# A nanobody against a phosphopantetheine attachment site from Noviherbaspirillum humi

The surface this nanobody covers is a patch of helices and loops where methionine, leucine and valine side chains lie among serines and acidic residues. It belongs to a phosphopantetheine attachment site from Noviherbaspirillum humi, possibly one domain of a larger protein.

Target sequence: MTTTADLDPGLLAQVGTLLVHVLGLQKDECALRAETPLLHHLPQLDSMGVMQLLTALEEQFGIAVDDSDISSATFETLGSLTAYVAAARQA

Starting nanobody (VHH): QVQLQESGGGLVQAGGSLRLSCKASGIIVSRYIMTWYRQAPGKERELVALILADGIAFTVDSVKGRFTISRDNVQNTVYLEMNNLKPEDTAVYYCNARRFRTSIHYWGQGTQVTVSS

Here is the predicted structure of the unmutated complex.
Amino acid sequence: MTTTADLDPGLLAQVGTLLVHVLGLQKDECALRAETPLLHHLPQLDSMGVMQLLTALEEQFGIAVDDSDISSATFETLGSLTAYVAAARQA
Amino acid sequence: QVQLQESGGGLVQAGGSLRLSCKASGIIVSRYIMTWYRQAPGKERELVALILADGIAFTVDSVKGRFTISRDNVQNTVYLEMNNLKPEDTAVYYCNARRFRTSIHYWGQGTQVTVSS
Repeated sequence: MTTTADLDPGLLAQVGTLLVHVLGLQKDECALRAETPLLHHLPQLDSMGVMQLLTALEEQFGIAVDDSDISSATFETLGSLTAYVAAARQA
Repeated sequence: QVQLQESGGGLVQAGGSLRLSCKASGIIVSRYIMTWYRQAPGKERELVALILADGIAFTVDSVKGRFTISRDNVQNTVYLEMNNLKPEDTAVYYCNARRFRTSIHYWGQGTQVTVSS
């Protein structure tokens, strides 16, 4: 399992940019760092936002999201979301 | 064979409450992202709420604070508790199980919720 400490900075930037686009965030609403909190910190990350984000991740990164692996931990921070993407690409 | 059966709909006065149930068979609800959708006449089906495998729930902003999705893993049932109902909540409510990996959706037949003023 890829940890946030091992993340490719390029992938982190790509996931963060997608997040901003999908959720319609303003520049001052989300810093694009691994530690940036998502769950319970972005009101745009509601049920619609979650579904749209997962769909966009599949499309942009060519991954197959596994529902049983999607949990609150997945959405804890930008780093945890990026780590999920990194792991899913290797599967 | 997968079946999702919604129940608990009906006619209710504005300000009232209803609890919808979605009994599942053929799948284990805790292994899916389980979702409630609704469709009002002449409108597109819209997402209302979802619940993740670990039980963490999300709603759309328009029902935040009024609707709660929950799950009973022993009964293999998903619930939508709806409080402070408004006429704009009138719709057929659908339970959905989606498996992203395979892009397979399972839908129930729907249950009608009608909120009168």

Numbering runs sequentially along each chain, without an antibody scheme. All structures and outcomes here are predictions from models, untested by experiment. Each variant is made from, and compared with, the best design so far, called the incumbent.

## 1. Ile56→Thr

Ile56 lies in CDR2 and has no assignable contacts, because the starting design cannot be placed reliably on the target. Threonine is predicted to be beneficial, and this variant becomes the incumbent. The binder now adopts a defined pose, with Thr56 against target Ser72. A smaller, polar side chain plausibly suits that serine better.

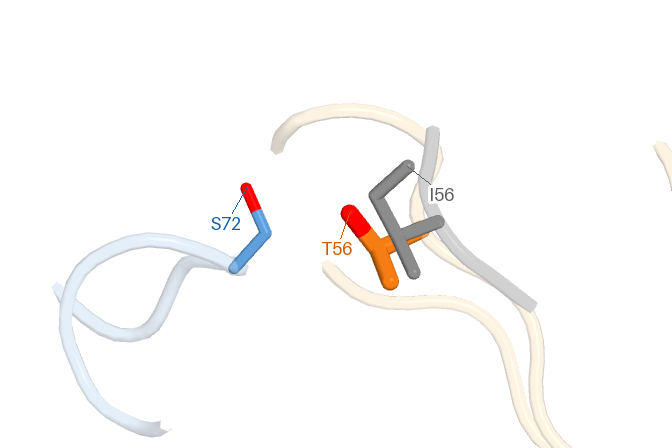
Ile56→Thr beside target Ser72, with the old side chain gray, the new one orange and the target's residues blue. Each close-up shows one of several predicted models, with close polar atoms joined by dashes; some don't hold up in repeat predictions, and the text doesn't count them.

## 2. Ser30→Asp, Arg98→Lys, Arg99→Ser and Arg101→Lys

Ser30 in CDR1 has no stable contact. In CDR3, Arg98 grazes target Met51, Thr55 and Asp67, Arg99 grazes Asp67, and Arg101 rests on target Ala64. The set is predicted to be neutral and is not kept.

Lys101 gains a backbone hydrogen bond with target Val65 and a salt bridge to Asp66. Target Asp67 picks up packing from binder Phe100 but loses its contacts with binder Ile33, so gains and losses may cancel.

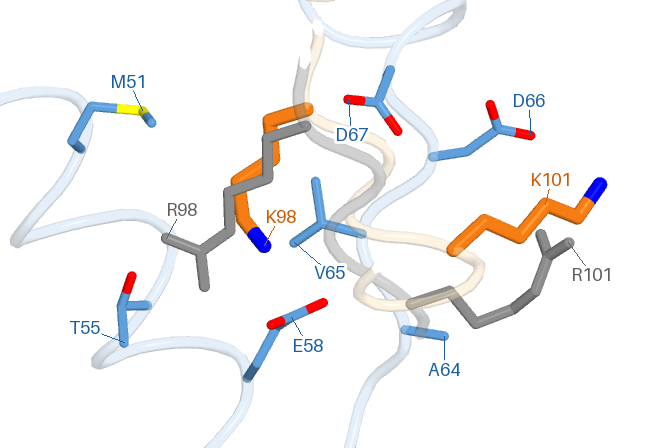
Arg101→Lys and Arg98→Lys, with target residues including Ala64, Val65, Asp66 and Asp67.

## 3. Asp54→Thr, Thr56→Lys, Phe58→Trp and Thr59→Gln

In CDR2, Asp54 touches target Ser71 and hydrogen-bonds to Ser72, which binder Thr56 also contacts. Phe58 covers target Leu39, Leu45, Asp46, Ser47 and Val50, while Thr59 hydrogen-bonds through its backbone to that serine. The result is a large predicted loss, and the incumbent stays. No reliable pose remains. Lost hydrogen bonds or crowding by larger side chains could be responsible, but no mutation can be singled out.

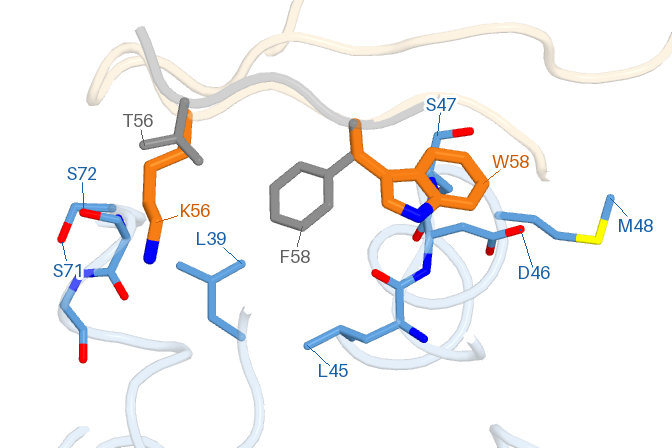
Phe58→Trp and Thr56→Lys laid onto the earlier pose, near target Leu39, Ser47, Ser71 and Ser72.

## 4. Ser103→Arg

Ser103 in CDR3 makes no lasting contact with the target. Arginine is predicted to be harmless but no better, and is not adopted. It forms a salt bridge with target Glu58, while binder Arg101 forms one with target Asp66. Exposed charge pairs may barely repay the cost of displacing water.

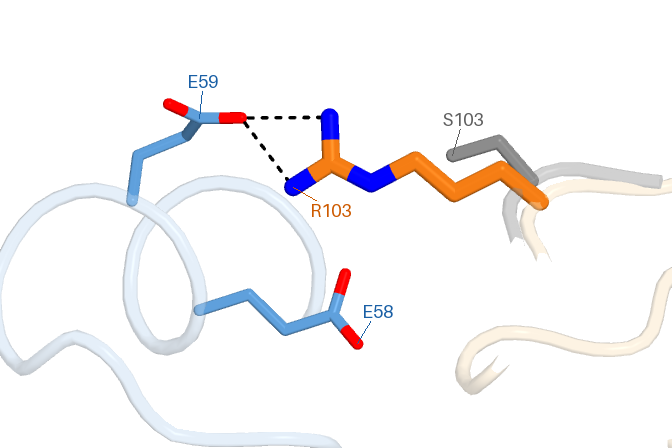
Ser103→Arg with target Glu58 and Glu59.

## 5. Arg31→Gln

Arg31 in CDR1 only brushes target Asp67 and Ser68. The mutation is predicted to be neutral, leaving the incumbent in place. Glutamine keeps the same light contacts, and binder Arg101 again pairs with target Asp66. The charge at position 31 appears dispensable.

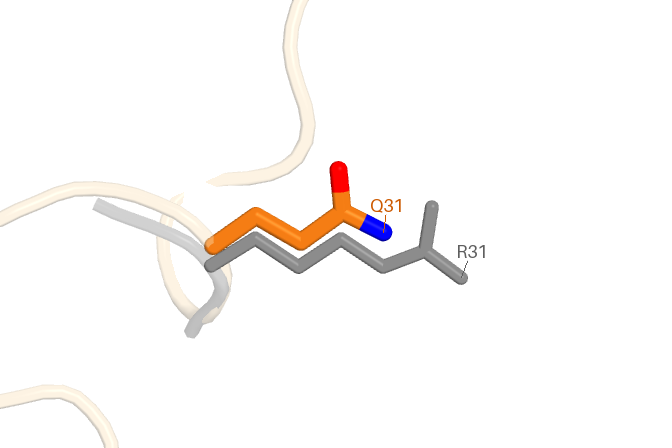
Arg31→Gln, with no target residue near enough to be drawn.

## 6. Phe100→Val

Phe100 in CDR3 lies against target Met51, Leu54, Glu58 and Val65, and its backbone hydrogen-bonds to Asp67. Valine is predicted to impair binding severely and is discarded. The variant has no dependable pose. A short, branched side chain probably cannot span this patch and offers no other interaction in exchange.

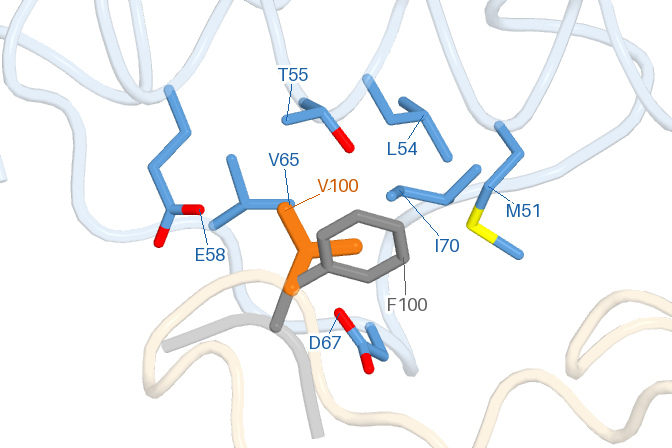
Phe100→Val among target Met51, Leu54, Glu58, Val65 and Asp67.

## 7. Thr59→Phe

Thr59 in CDR2 holds target Ser47 through backbone hydrogen bonds. Phenylalanine brings a predicted gain and is carried forward. The bond between the two backbones persists, and binder Arg101 gains a salt bridge to target Asp66. That bridge also appears in neutral variants, so the contacts do not clearly explain the improvement.

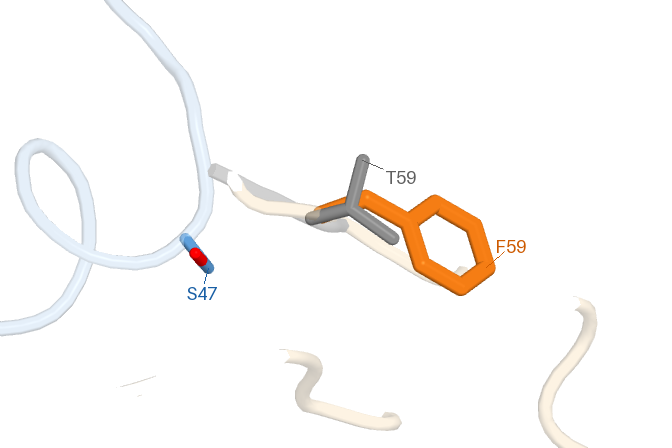
Thr59→Phe beside target Ser47.

## 8. Arg101→Tyr

In the incumbent, Arg101 shares a backbone hydrogen bond with target Val65 and lies against Asp66 in a salt bridge. Tyrosine is predicted to be strongly deleterious and is not kept. It retains the backbone bond and touches target Ala64, but the bridge disappears, as does the hydrogen bond from binder Ile33 to target Asp67. Leaving target Asp66 without a positive partner is a likely cost.

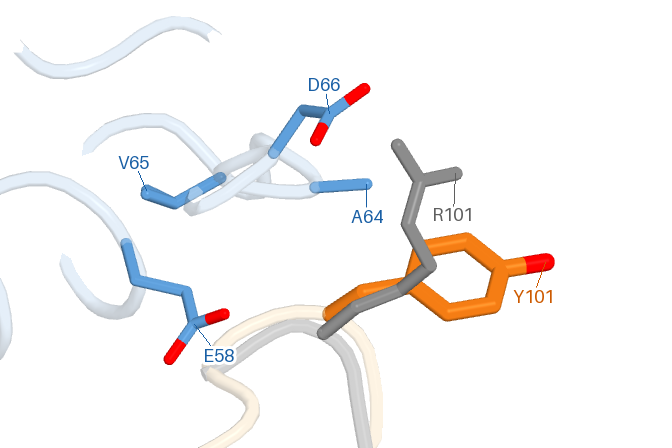
Arg101→Tyr with target Glu58, Ala64, Val65 and Asp66.

## 9. Phe59→Arg

Phe59 meets target Ser47 backbone to backbone. A large predicted loss follows the mutation, so phenylalanine stays. Arg59 preserves that bond, while binder Ile33 loses its hydrogen bond to target Asp67. The side chain may influence how the binder sits, although its own contacts give no explanation.

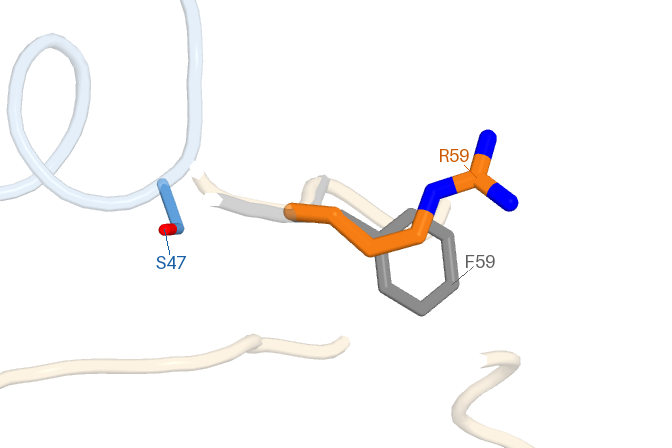
Phe59→Arg beside target Ser47.

## 10. Arg31→Tyr

Arg31 sits at the margin of the interface, skimming target Asp67 and Ser68. Tyrosine is predicted to be harmful and is dropped. Its contacts are equally faint, but binder Ile33 loses its bond to target Asp67 and its packing against Ile70. Since glutamine is tolerated here, a bulky ring disturbing CDR1 is a likelier cause than lost charge.

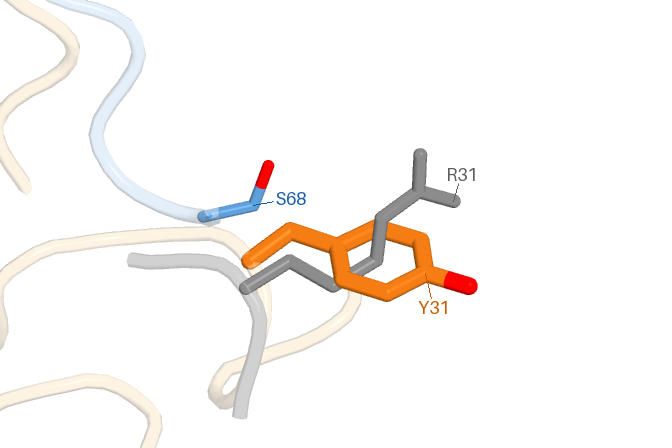
Arg31→Tyr near target Ser68.

## 11. Ile33→Leu, Ala53→Asp, Phe100→Leu and Arg101→Ile

Ile33 in CDR1 contacts target Asp67 and Ile70, and Ala53 in CDR2 rests on target Ser68. Phe100 covers the patch around target Leu54, while Arg101 engages target Val65 and Asp66. Together the mutations are predicted to impair binding greatly, and none is kept.

Leu33 touches target Met51 and Asp67, Asp53 and Leu100 make only glancing contacts, and Ile101 shifts to target Thr55. Binder Arg98 reaches target Met51, while binder Leu50 loses both that methionine and Ser47. An added acid near target Asp67 and the missing salt bridge may both contribute, but their effects cannot be separated.

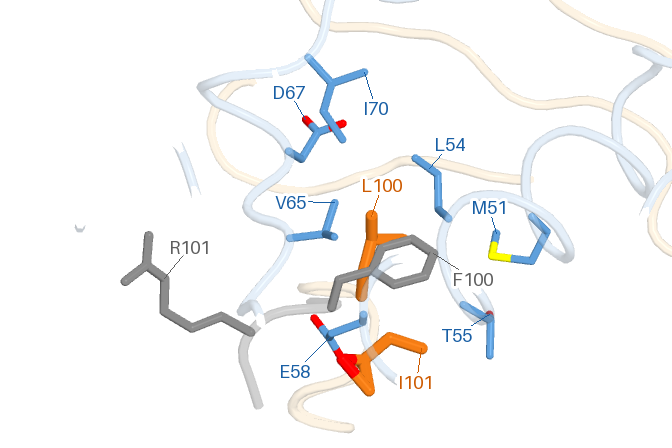
Phe100→Leu and Arg101→Ile, with target residues including Met51, Leu54, Thr55 and Val65.

## 12. Leu50→Tyr

Leu50 in CDR2 nestles against target Ser47, Val50 and Met51. Tyrosine is predicted to be very harmful, and the incumbent stands. The binder can no longer be placed with confidence, suggesting that this largely nonpolar spot cannot accommodate a ring tipped with a hydroxyl.

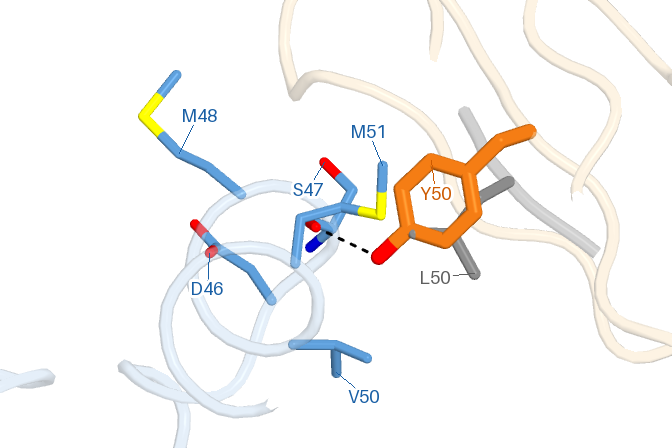
Leu50→Tyr with target Asp46, Ser47, Met48, Val50 and Met51.

## 13. Ile33→Val

Ile33 presses against target Asp67 and Ile70 and hydrogen-bonds to the aspartate through its backbone. Removing one carbon causes a large predicted loss, so isoleucine is retained. Val33 keeps only the packing against target Asp67, and target Met51 now meets binder Arg98 instead of Leu50. Isoleucine's particular shape seems necessary to reach target Ile70 and seat the binder.

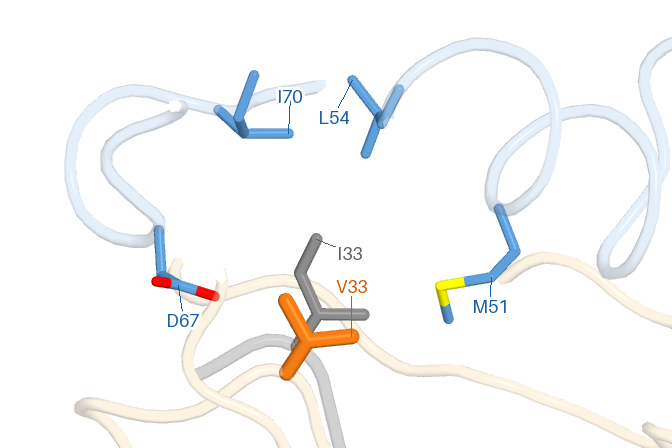
Ile33→Val with target Met51, Leu54, Asp67 and Ile70.

## 14. Arg101→Asp

This mutation reverses the charge of Arg101, which pairs with target Asp66 and bonds to the Val65 backbone. It is predicted to be highly deleterious and is rejected. The backbone bond survives, but Asp101 lies close to target Asp66 and Asp67, which probably repel it. Binder Val48 and Arg99 gain contacts, while Ile33 and Leu52 lose some.

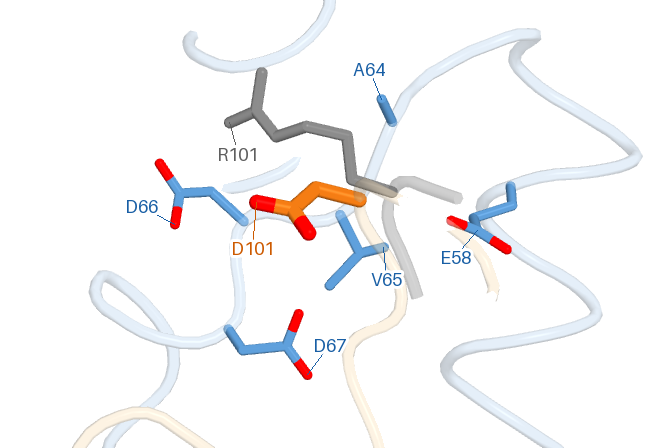
Arg101→Asp with target Glu58, Ala64, Val65, Asp66 and Asp67.

## 15. Phe100→Lys

Phe100 still covers target Met51, Leu54, Glu58 and Val65, with a backbone bond to Asp67. Lysine is predicted to improve binding and enters the incumbent.

Lys100 lies along target Asp66 and forms a salt bridge with it. Binder Arg98 gains a bridge to target Asp67, while Arg101 gives up its backbone bond with target Val65. CDR3 apparently trades nonpolar packing for charge pairing, an option that valine lacks.

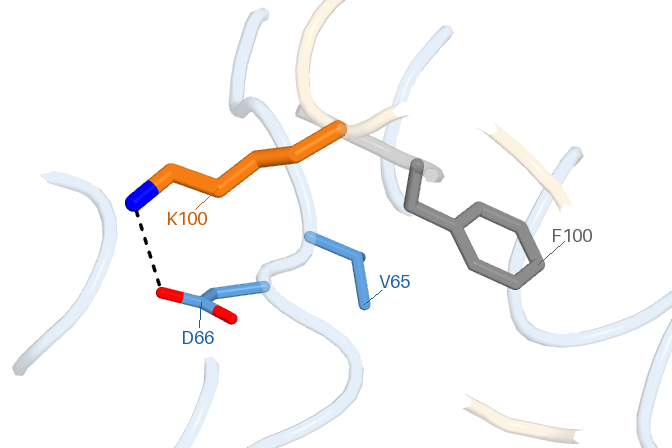
Phe100→Lys with target Val65 and Asp66, the old binder laid onto the new pose.

## 16. Phe58→Leu, Arg99→Gln, Arg101→Tyr and Ser103→Arg

Phe58 contacts target Leu39, Leu45, Asp46, Ser47 and Val50. Arg101 now touches only target Ala64, and binder Arg99 and Ser103 have no steady partners. The combination is predicted to be helpful, and all four mutations are kept.

Leu58 retains the ring's contacts except target Leu45, Gln99 remains unengaged, Tyr101 rests on target Ala64, and Arg103 forms a salt bridge with target Glu58. Binder Ile33 and Leu47 gain packing against target Met51 and Met48 respectively, while binder Leu52 leaves target Phe75. No single mutation can take the credit. Tyrosine is probably tolerable at 101 now because Lys100 supplies the partner for target Asp66.

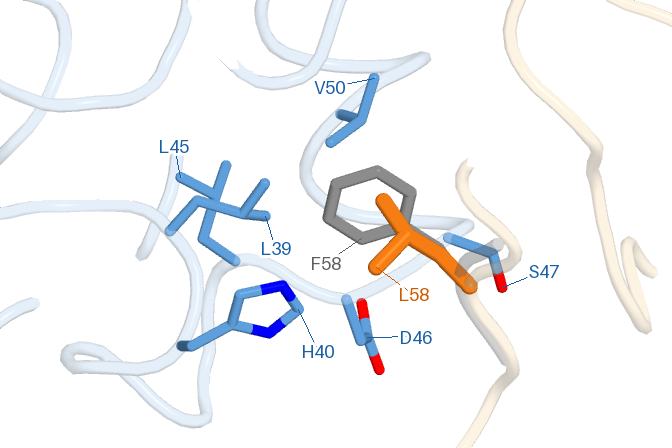
Phe58→Leu with target Leu39, His40, Leu45, Asp46, Ser47 and Val50.

## The final design

Variant 16 is the best overall, with a confidently modelled interface and a large predicted gain over the start. It carries Ile56→Thr, Phe58→Leu, Thr59→Phe, Arg99→Gln, Phe100→Lys, Arg101→Tyr and Ser103→Arg.

Final sequence: QVQLQESGGGLVQAGGSLRLSCKASGIIVSRYIMTWYRQAPGKERELVALILADGTALFVDSVKGRFTISRDNVQNTVYLEMNNLKPEDTAVYYCNARQKYTRIHYWGQGTQVTVSS

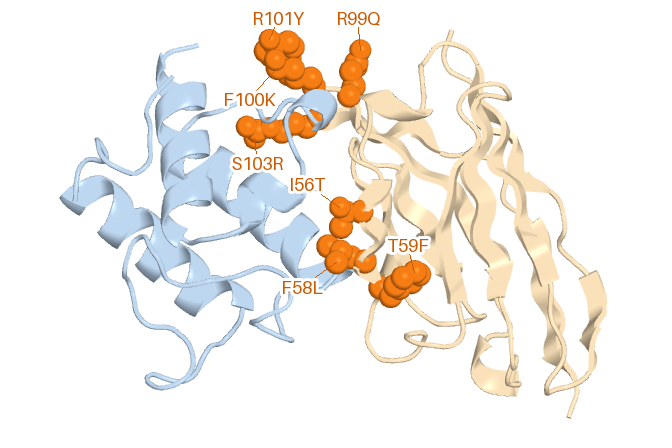
The final complex, with the target pale blue, the binder pale orange and side chains that differ from the start as orange spheres.

## What this target wants from a binder

The predictions favor aliphatic side chains over the target's nonpolar patch. Binder Leu47, Leu50 and Leu58 cover the area around target Ser47, Val50 and Met51, and binder Ile33 reaches target Ile70. Near target Ser71 and Ser72, they favor small polar residues such as binder Asp54 and Thr56. Phenylalanine fares best of the residues tried at binder position 59, although its contact is through the backbone.

The target's acidic residues Glu58, Asp66 and Asp67 are best matched by positive side chains in CDR3, here Arg98, Lys100 and Arg103. The partner for target Asp66 can apparently come from binder position 100 or 101, but an extra salt bridge does not guarantee a predicted gain.

On the binder, the predictions disfavor an acid at 101, valine at 33 or 100, tyrosine at 31 or 50, arginine at 59, and removing the positive partner of target Asp66 without supplying another.